# Reading a Binder Interface Around a Surface Arginine

An arginine is the most distinctive feature of this site. It lies on an esterase from Lactobacillaceae, and several residues of a small helical binder gather around it. The binder has 64 residues, with three helices joined by loops.

Target: MSIKEFKIPLNNNTAVTVTAYLRPKLFEGQLFPGLIICAGGSFKHLSQRENTVAALAYYARGYNVFSLHYSLIGDFTPLYPQPIYELAATLGFLRKNAVKINQNPQALAVLGFSAGGHIVSALAGTWATVRLAEETQLANKMIRPNAQLLAYPVTDLTGGWPKELAEINKISETPELINTQKLVNKTTPPTFIWNSQTDEAVPLSNTLNYVQALVKNKISFEVHTFSSGIHGTVLANELTARPQKGAADIDHHTASWFELSLQWLSQVLPADDDKKQQVDN

Starting binder: MDFDDLSEEEFKKKIKAYLWTPTVEEARELLKELEKEEGNSGKNRIKRFLRKILEKYERMEDED

This is the structural model for those sequences.
């Protein structure tokens, strides 16, 4: 495992940092699938349980993993659209450097937890837009996520979290970027989404209304709404359990989401050998 | 909406807000429809803007 930090320049003369967990190739021409993580943390911090522990769990399963240190409340006023541009620039940078890092440029997924789910779903609905092309100066194919995963996501900033208008306005004052279900269109990537119906921090409607938008737009998706669990369980096992939460952060049924996500990714993302087999067939 | 009467700064502000939802493909179709209509429609700035953006975008696609 090689751990590197990339400082990625943006078109607006800013930059974003990514922590990369890179796999060594075992033979010439070996390429790996990649996963970019947008952690939760209420747009005020980046959860290490999501940004590091969940990242290493995916790395152990054959992924290059990229933990995005996106801008937070206070870095910009309002915060949006800056983190969306940072995710787009990260996708572009990873594709431009794919050979150097043994990255399959056609197998880049994005995973958002909680507040990071809002950033991921915003890009998923806007990557093909004129606005993103103009603001990033990147072709749409360079910033297209090949798949999105949303873990107990915020999708609608007016949907119950945050509770106060003043907090919503710190995140976004752009009406089009408030509710990401309204951004779902025919270009939205295949989507894996899960939550717990018992989540008291982020209302269930964030997931269900987003899924309704996926259905309306005929997007391929998988959804799991579990009957138990609190907000922010991550892997829902001892590796991510908060000491102060005790058994509430451990839920063996909800923990199945991680293996389900890997099985889903294997069906959605191209394998390294698929290109060679397609050429031979 | 009559974009031809706006200052350049006002036009740029308003068009940026509009661009969050149309895809590049939808913008191509819009320009194609607008170019079928000649004369004083009040859409000349939008046509010029879309041509400029889409030409720039085509170059980006070719380079990447």
């Amino acid at each position: 495992m090689s751990i590197k930090e990339f400082k990625i320049p943006l078109n607006n003369n800013t930059a974003v940092t990514v922590t990369a967990y890179l796999r060594p190739k075992l033979f010439e021409g070996q390429l790996f699938p990649g996963l970019i993580i947008c952690a939760g943390g209420s747009f005020k911090h980046l959860s290490q349980r999501e940004n590091t522990v969940a990242a290493l769990a995916y790395y152990a399963r054959g992924y290059n993993v990229f933990s995005l240190h996106y801008s937070l409340i206070g870095d910009f006023t309002p915060l949006y659209p800056q983190p969306i541009y940072e995710l787009a620039a990260t996708l572009g940078f990873l594709r431009k450097n794919a050979v150097k890092i043994n990255q399959n440029p056609q197998a880049l997924a994005v995973l958002g937890f909680s507040a990071g789910g809002h950033i991921v779903s915003a890009l998923a609905g806007t990557w093909a837009t004129v606005r993103l092309a103009e603001e990033t100066q990147l072709a749409n194919k360079m910033i297209r996520p090949n798949a999105q995963l949303l873990a107990y996501p915020v999708t609608d900033l007016t949907g119950g979290w945050p509770k106060e208008l003043a907090e919503i306005n710190k995140i976004s004052e752009t009406p089009e970027l408030i509710n990401t279900q309204k951004l779902v269109n025919k270009t939205t990537p295949p989507t894996f989404i899960w939550n717990s119906q018992t989540d008291e921090a982020v209302p269930l409607s964030n997931t269900l209304n987003y899924v309704q938008a996926l259905v309306k737009n005929k997007i391929s998706f998988e959804v799991h709404t579990f009957s138990s669990g609190i907000h922010g369980t991550v892997l829902a096992n001892e590796l991510t359990a908060r000491p102060q939460k005790g058994a509430a952060d451990i839920d063996h049924h909800t923990a199945s989401w991680f293996e389900l996500s890997l099985q889903w990714l294997s069906q959605v993302l191209p394998a390294d050998d698929d290109k060679k087999q397609q050429v031979d067939n | 909406m009559d974009f031809d009467d706006l200052s350049e700064e006002e036009f740029k502000k308003k068009i940026k807000a509009y661009l969050w939802t149309p895809t590049v493909e939808e913008a191509r179709e819009l320009l194609k429809e607008l170019e079928k209509e000649e004369g004083n429609s009040g859409k000349n700035r939008i046509k010029r803007f879309l041509r400029k953006i889409l030409e720039k975008y085509e170059r980006m696609e070719d380079e990447d």

The arginine is Arg131 of the target. In the starting design, the binder's Lys16, Leu19 and Trp20, all on helix 1, lay against it. Trp20 also reached the target's Pro81, Tyr85, Thr126, Leu132, Glu176 and Leu177. The loop after helix 1 ran along the target's Ala128 and Val130, while helix 3 covered a stretch from Val130 to Lys141. All structures and binding effects described here were computed, not measured, and whether any of these designs really binds is unknown.

## Helix 3 over Gln137, and helix 1 beside Glu176

The first step was p.Lys56Tyr, on helix 3 of the binder. Lys56 had formed a hydrogen bond to the target's Gln137, with the acidic Glu134 also nearby. The substitution probably impaired binding, by a large margin in the prediction, and the starting design stayed the current lead. The model found no credible placement for the altered binder, so there were no new contacts to read. One likely reason is that tyrosine lacks the positive charge that lysine offered near Glu134.

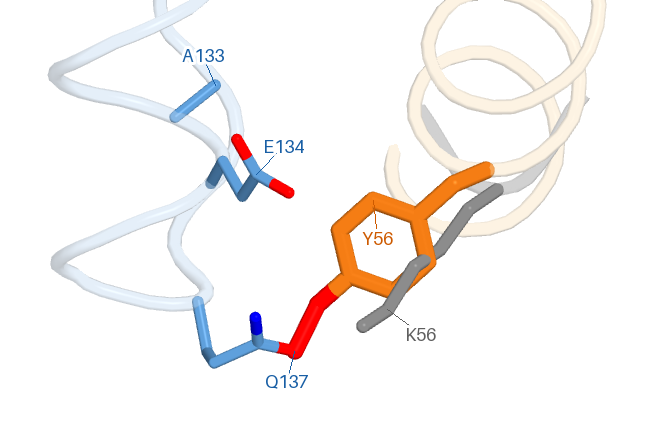
Close-up of p.Lys56Tyr near the target's Ala133, Glu134 and Gln137, with the old side chain in gray, the new one in orange and the target's residues in blue. Here and below, any dashes link polar atoms that lie close in one sampled model; the text goes by what most predictions agree on, which may be fewer bonds.

The next step was p.Tyr18Lys, on helix 1. Tyr18 had made no lasting contact with the target. With p.Tyr18Lys, the predicted affinity of the binder for the target rose plainly, and the substitution was carried forward into a new current lead. Lys18 made no lasting contact either, so the contacts do not explain the gain.

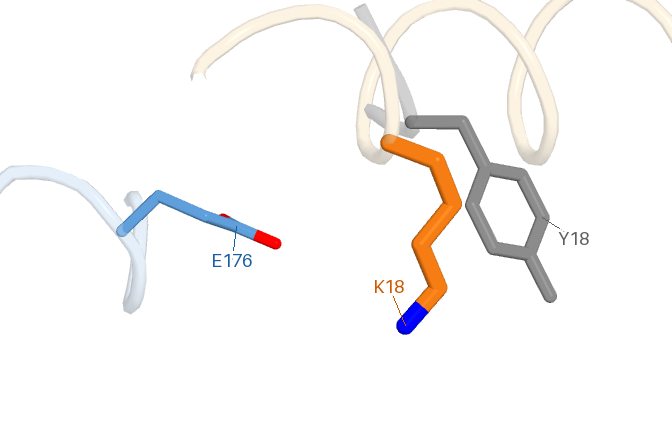
Close-up of p.Tyr18Lys, with the target's Glu176 drawn.

The following step was p.Thr21Gly, at the end of helix 1, where Thr21 lightly brushed the target's Thr129 and Leu183. With p.Thr21Gly, the predicted hold of the binder on the target loosened plainly, and the current lead was kept. Gly21 touched only Thr129, again lightly, and the neighboring Trp20 lost its contact with the target's Thr174. Glycine has no side chain to fill the space, which may account for part of the loss.

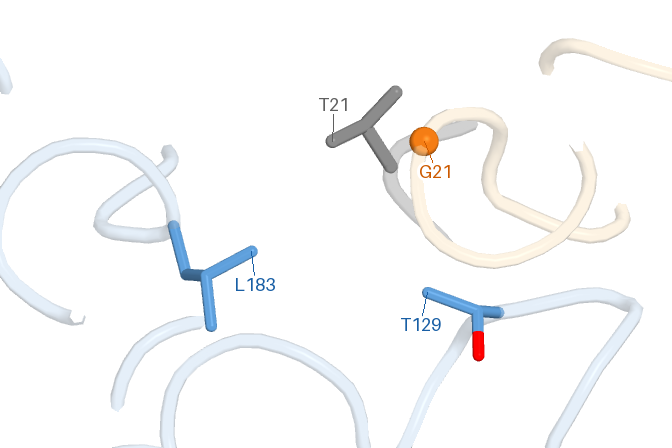
Close-up of p.Thr21Gly beside the target's Thr129 and Leu183.

## The far end of helix 3

Attention moved to p.Glu61Asn, near the end of helix 3. In the current lead, Glu61 made only slight contact with the target's Ala139 and Lys141. The substitution probably impaired binding, with a large predicted loss, and the current lead did not change. No trustworthy arrangement of the complex emerged. Asparagine is neutral, so the loss of a negative charge near the basic Lys141 is a plausible cause, though such slight contacts hardly account for so large an effect.

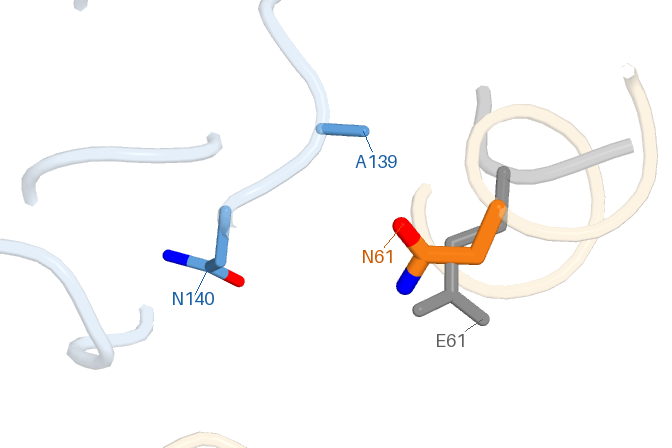
Close-up of p.Glu61Asn near the target's Ala139 and Asn140.

Position 56 was then revisited with p.Lys56Glu. In the current lead, Lys56 formed a salt bridge with the target's Glu134. With p.Lys56Glu, the predicted affinity of the binder for the target fell plainly, and the substitution was dropped. Glu56 made no lasting contact. The likely reason is charge: an acidic side chain cannot pair with acidic Glu134 and should be repelled by it.

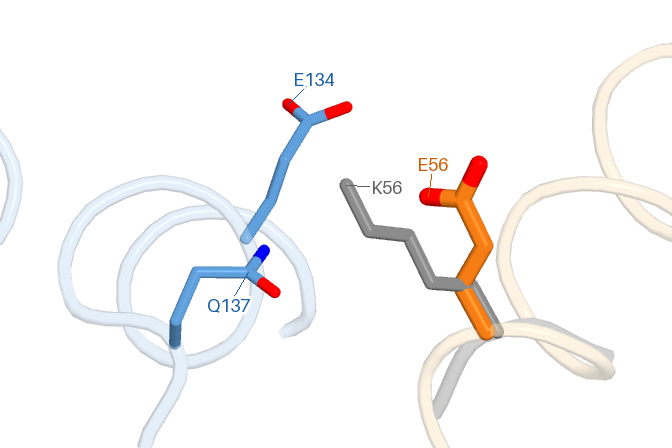
Close-up of p.Lys56Glu facing the target's Glu134 and Gln137.

## The edge at Val130 and Arg131

The next step, p.Leu19Phe, fell on helix 1. Leu19 rested against the target's Val130 and Arg131, and its backbone was hydrogen-bonded to the backbone of Arg131. With p.Leu19Phe, the predicted hold of the binder on the target loosened greatly, and the current lead stood. The model gave no dependable position for Phe19. Phenylalanine is also nonpolar but bulkier, so a poor fit in leucine's place is a reasonable inference.

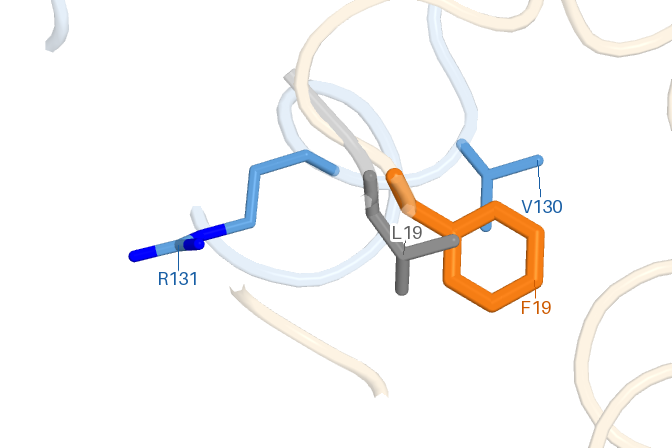
Close-up of p.Leu19Phe against the target's Val130 and Arg131.

A step at the neighboring contact was p.Lys16Thr. In the current lead, the backbone of Lys16 made a hydrogen bond to the target's Arg131. The substitution probably impaired binding, again with a large predicted loss, and it was not kept. The complex could not be placed with confidence. Threonine has the same backbone as lysine, so the earlier contact does not explain the result.

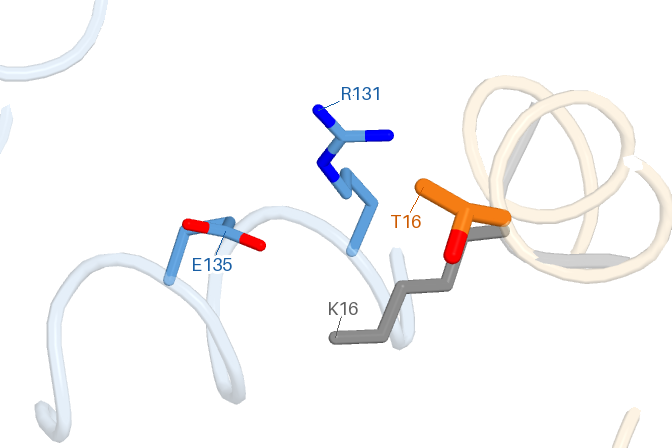
Close-up of p.Lys16Thr near the target's Arg131 and Glu135.

## Helix 3 at Ala139, and the tryptophan site

The next step was p.Met60Ile, on helix 3, where Met60 lay against the target's Ala133 and Gln137. With p.Met60Ile, the predicted affinity of the binder for the target rose plainly, and the design carrying it became the current lead. Ile60 met Gln137, Leu138 and Ala139, while the binder's Asp64 gained contact with Ala139, including a side-chain hydrogen bond to its backbone. A compact nonpolar side chain probably suited this patch at least as well as methionine.

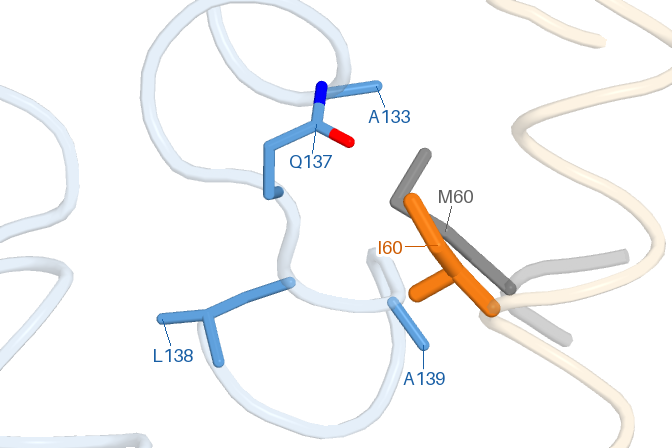
Close-up of p.Met60Ile over the target's Ala133, Gln137, Leu138 and Ala139.

Two substitutions came together in the next step: p.Trp20Phe on helix 1 and p.Glu37Asn in a loop. Trp20 covered the target's Pro81, Tyr85, Thr126, Arg131, Leu132, Thr174, Glu176 and Leu177, whereas Glu37 had no lasting contact. With the pair, the predicted hold of the binder on the target loosened greatly, and neither change was carried forward. Phe20 lost Thr126 and Glu176, and Asn37 still touched nothing steadily. Elsewhere, Lys16 gained contact with Arg131, but Lys56 lost its hydrogen bond to Gln137. Phenylalanine's smaller ring may have covered the site less fully, although this step could not separate the two changes.

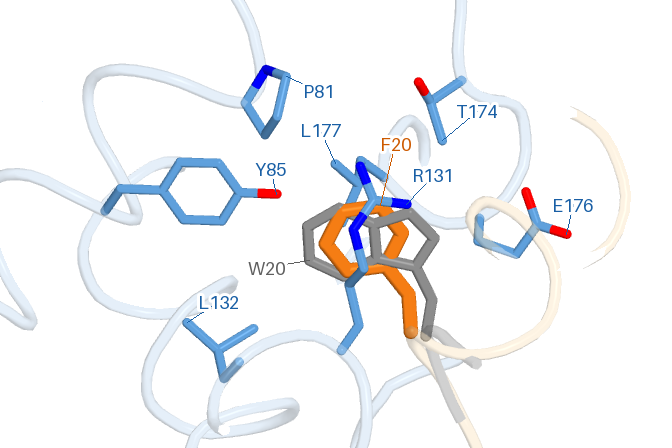
Close-up of p.Trp20Phe among the target's Pro81, Tyr85, Arg131, Leu132, Thr174, Glu176 and Leu177.

The substitution p.Glu61Asn was then made on the newer lead, in which Glu61 still only grazed the target's Ala139 and Lys141. It probably impaired binding here too, with a large predicted loss, and the current lead was retained. Once more the model offered no reliable placement. The loss of negative charge near Lys141 remains a possible reason, with the same doubt as before.

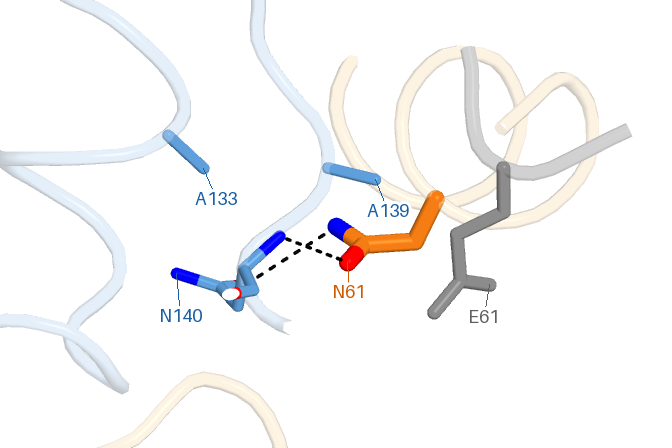
Close-up of p.Glu61Asn on the newer lead, near the target's Ala133, Ala139 and Asn140.

## Around Arg131 and Glu134

At position 16, the next step was p.Lys16Trp. The backbone of Lys16 still made its hydrogen bond to the target's Arg131. With p.Lys16Trp, the predicted affinity of the binder for the target fell plainly, and lysine was kept. Trp16 preserved the backbone bond and added contacts with Arg131, Glu134 and Glu135, including a hydrogen bond to Glu135, while Lys56 gained a salt bridge with Glu134. These added contacts do not explain the loss.

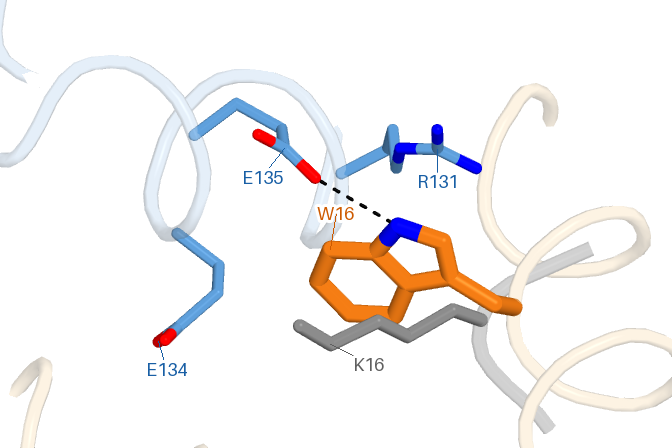
Close-up of p.Lys16Trp near the target's Arg131, Glu134 and Glu135.

The step after it was p.Trp20Phe by itself, with Trp20 covering the same broad group of target residues, from Pro81 and Tyr85 to Glu176 and Leu177. With p.Trp20Phe, the predicted hold of the binder on the target loosened greatly, and tryptophan stayed in the current lead. No believable pose was found. Because Glu37 was untouched this time, the large loss could be assigned to position 20, where phenylalanine's smaller aromatic surface is the likely cause.

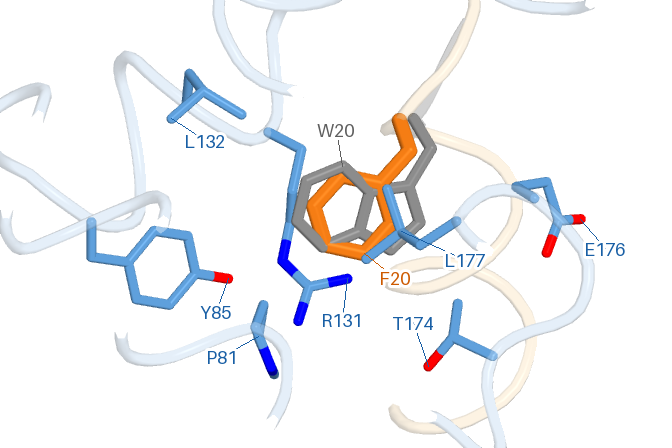
Close-up of p.Trp20Phe alone among the target's Pro81, Tyr85, Arg131, Leu132, Thr174, Glu176 and Leu177.

On helix 3, p.Ile53Lys came next. Ile53 sat against the target's Val130 and Glu134. The substitution probably impaired binding, a plain loss in the prediction, and it was rejected. Lys53 formed a salt bridge with Glu134 but lost Val130. Nearby, Glu61 gained contact with Ala139, yet Leu19 lost both its packing and its backbone bond at Arg131, and Trp20 lost Tyr85. A charged side chain probably served poorly beside nonpolar Val130, even with an acidic partner in reach.

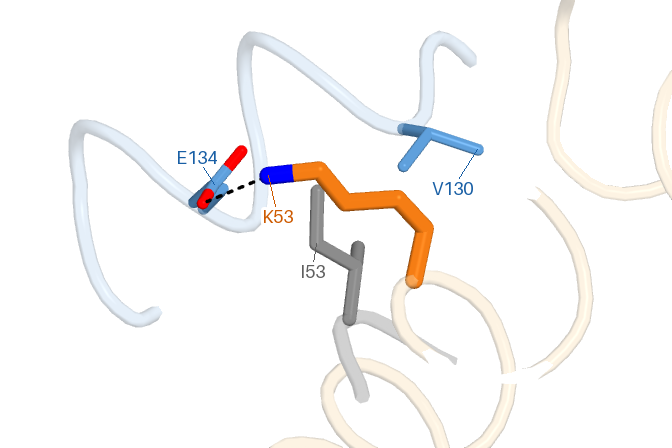
Close-up of p.Ile53Lys between the target's Val130 and Glu134.

## Helix 1 and the loop that follows it

The next step combined p.Lys16Trp with p.Pro22Met, the latter in the loop after helix 1. Lys16 held the target's Arg131 through its backbone, and Pro22 shared a backbone-to-backbone hydrogen bond with the target's Val130. With both substitutions, the predicted affinity of the binder for the target rose greatly, and the pair went forward in a new current lead. Both backbone bonds remained. Trp16 lay against Arg131 and Glu134, Lys56 gained contact and a salt bridge with Glu134, and Glu61 gained Ala139. In exchange, Trp20 lost Leu132, and Lys56 lost its hydrogen bond to Gln137. Since p.Lys16Trp alone had been predicted to weaken the same lead, the gain depended on Met22 being present. Met22 was never tried alone, so its own share is unknown.

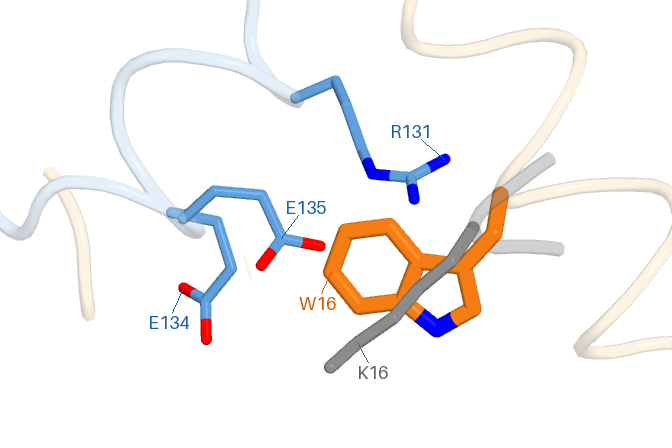
Close-up of p.Lys16Trp, made together with p.Pro22Met, near the target's Arg131, Glu134 and Glu135.

## The tryptophan site and Ala17

On this lead, p.Trp20Phe was made once more. Trp20 now touched the target's Pro81, Tyr85, Arg131, Glu176 and Leu177. With p.Trp20Phe, the predicted hold of the binder on the target loosened greatly, and the current lead was unchanged. Phe20 met Arg131, Leu132, Thr174 and Leu177, but lost Pro81, Tyr85 and Glu176. Trp16 gained Glu135 and Thr21 gained Glu176, while Leu19 lost Val130 and its backbone bond to Arg131, and Tyr57 lost Ala139. The smaller ring again seems the likeliest reason.

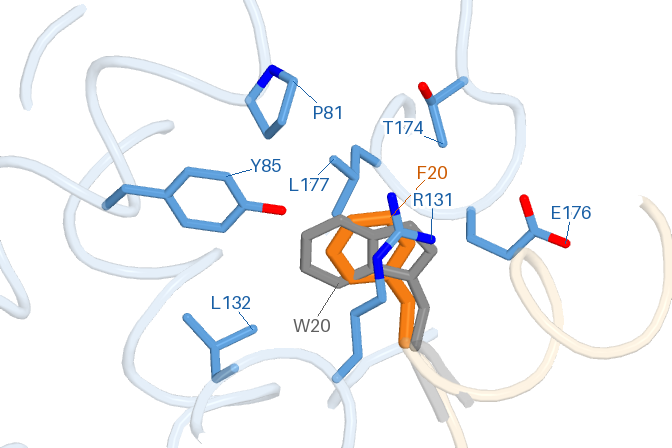
Close-up of p.Trp20Phe on the later lead, with the target's Pro81, Tyr85, Arg131, Leu132, Thr174, Glu176 and Leu177.

The next step paired p.Ala17Asp with p.Trp20Phe, both on helix 1. Ala17 had only slight contact with the target's Arg131 and Glu176, and Trp20 made the contacts just described. The pair probably impaired binding, a plain predicted loss, and was set aside. Asp17 formed a salt bridge with Arg131 and touched Thr174, but it also brought a second negative charge close to Glu176. Phe20 kept Pro81 and Tyr85, gained Leu132 and Thr174, and lost Glu176; Thr21 gained Glu176. Repulsion at Glu176 may have offset the new salt bridge, though the two substitutions cannot be separated.

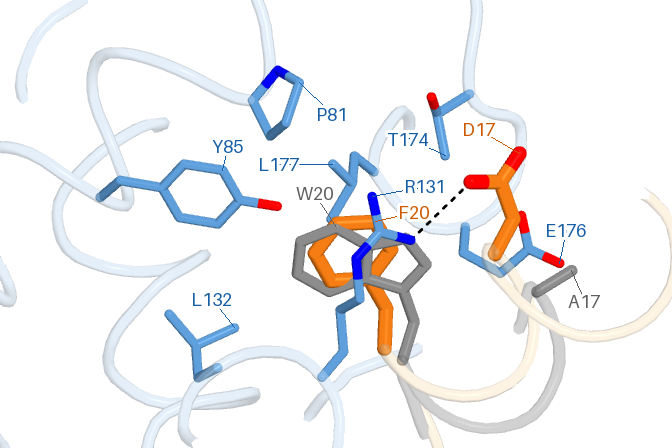
Close-up of p.Ala17Asp and p.Trp20Phe near the target's Pro81, Tyr85, Arg131, Leu132, Thr174, Glu176 and Leu177.

Another step joined p.Ala17Asp to p.Glu33Phe, on helix 2. Ala17 had the same slight contacts as before, and Glu33 had none that lasted. With the two together, the predicted affinity of the binder for the target fell plainly, and the current lead was kept. Asp17 again bridged to Arg131 and crowded Glu176, while Phe33 touched nothing steadily. Trp16 gained Glu135, and Leu19 lost its backbone bond to Arg131. The like charges at Glu176 are again a possible cause, but neither change was tested alone.

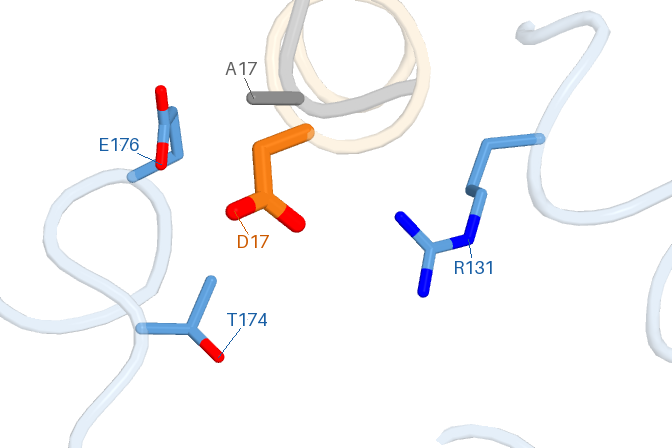
Close-up of p.Ala17Asp near the target's Arg131, Thr174 and Glu176.

## The best design

The overall best was the lead that combined p.Lys16Trp, p.Tyr18Lys, p.Pro22Met and p.Met60Ile. Its predicted affinity was far better than that of the starting design, and the model placed its interface with confidence.

Final binder: MDFDDLSEEEFKKKIWAKLWTMTVEEARELLKELEKEEGNSGKNRIKRFLRKILEKYERIEDED

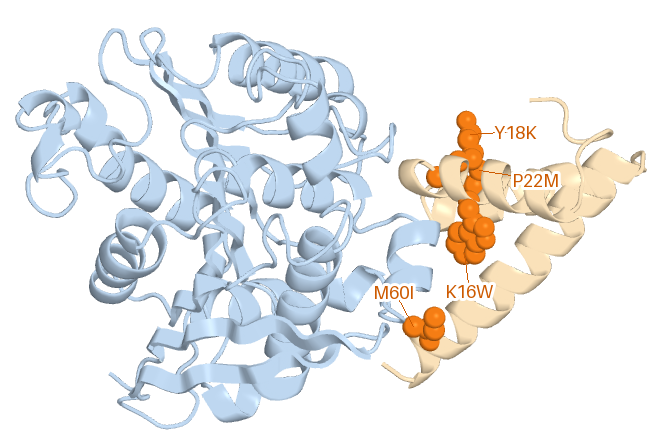
The whole final complex, with the target in pale blue, the binder in pale orange and the side chains that differ from the start shown as orange spheres.

## What this target wants from a binder

The predictions favor a broad aromatic side chain at position 20, set among the target's Pro81, Tyr85, Arg131, Glu176 and Leu177. Phenylalanine lost ground there every time, alone or in company. Beside it, position 19 favors leucine over the bulkier phenylalanine, and position 21 favors threonine over glycine.

On helix 3, position 56 favors a positive charge facing the target's Glu134, since both tyrosine and glutamate fared worse. Position 53 favors nonpolar isoleucine against Val130, and position 60 favors isoleucine over methionine near Leu138 and Ala139. Glutamate is preferred to asparagine at position 61, although its slight contacts leave the reason uncertain.

Some lessons carry more doubt. Tryptophan at position 16 was favored only together with methionine at position 22, and lysine at position 18 helped without a visible contact. Acidic side chains look best avoided near Glu134. The same may hold near Glu176, but aspartate at position 17 was tried only alongside other changes.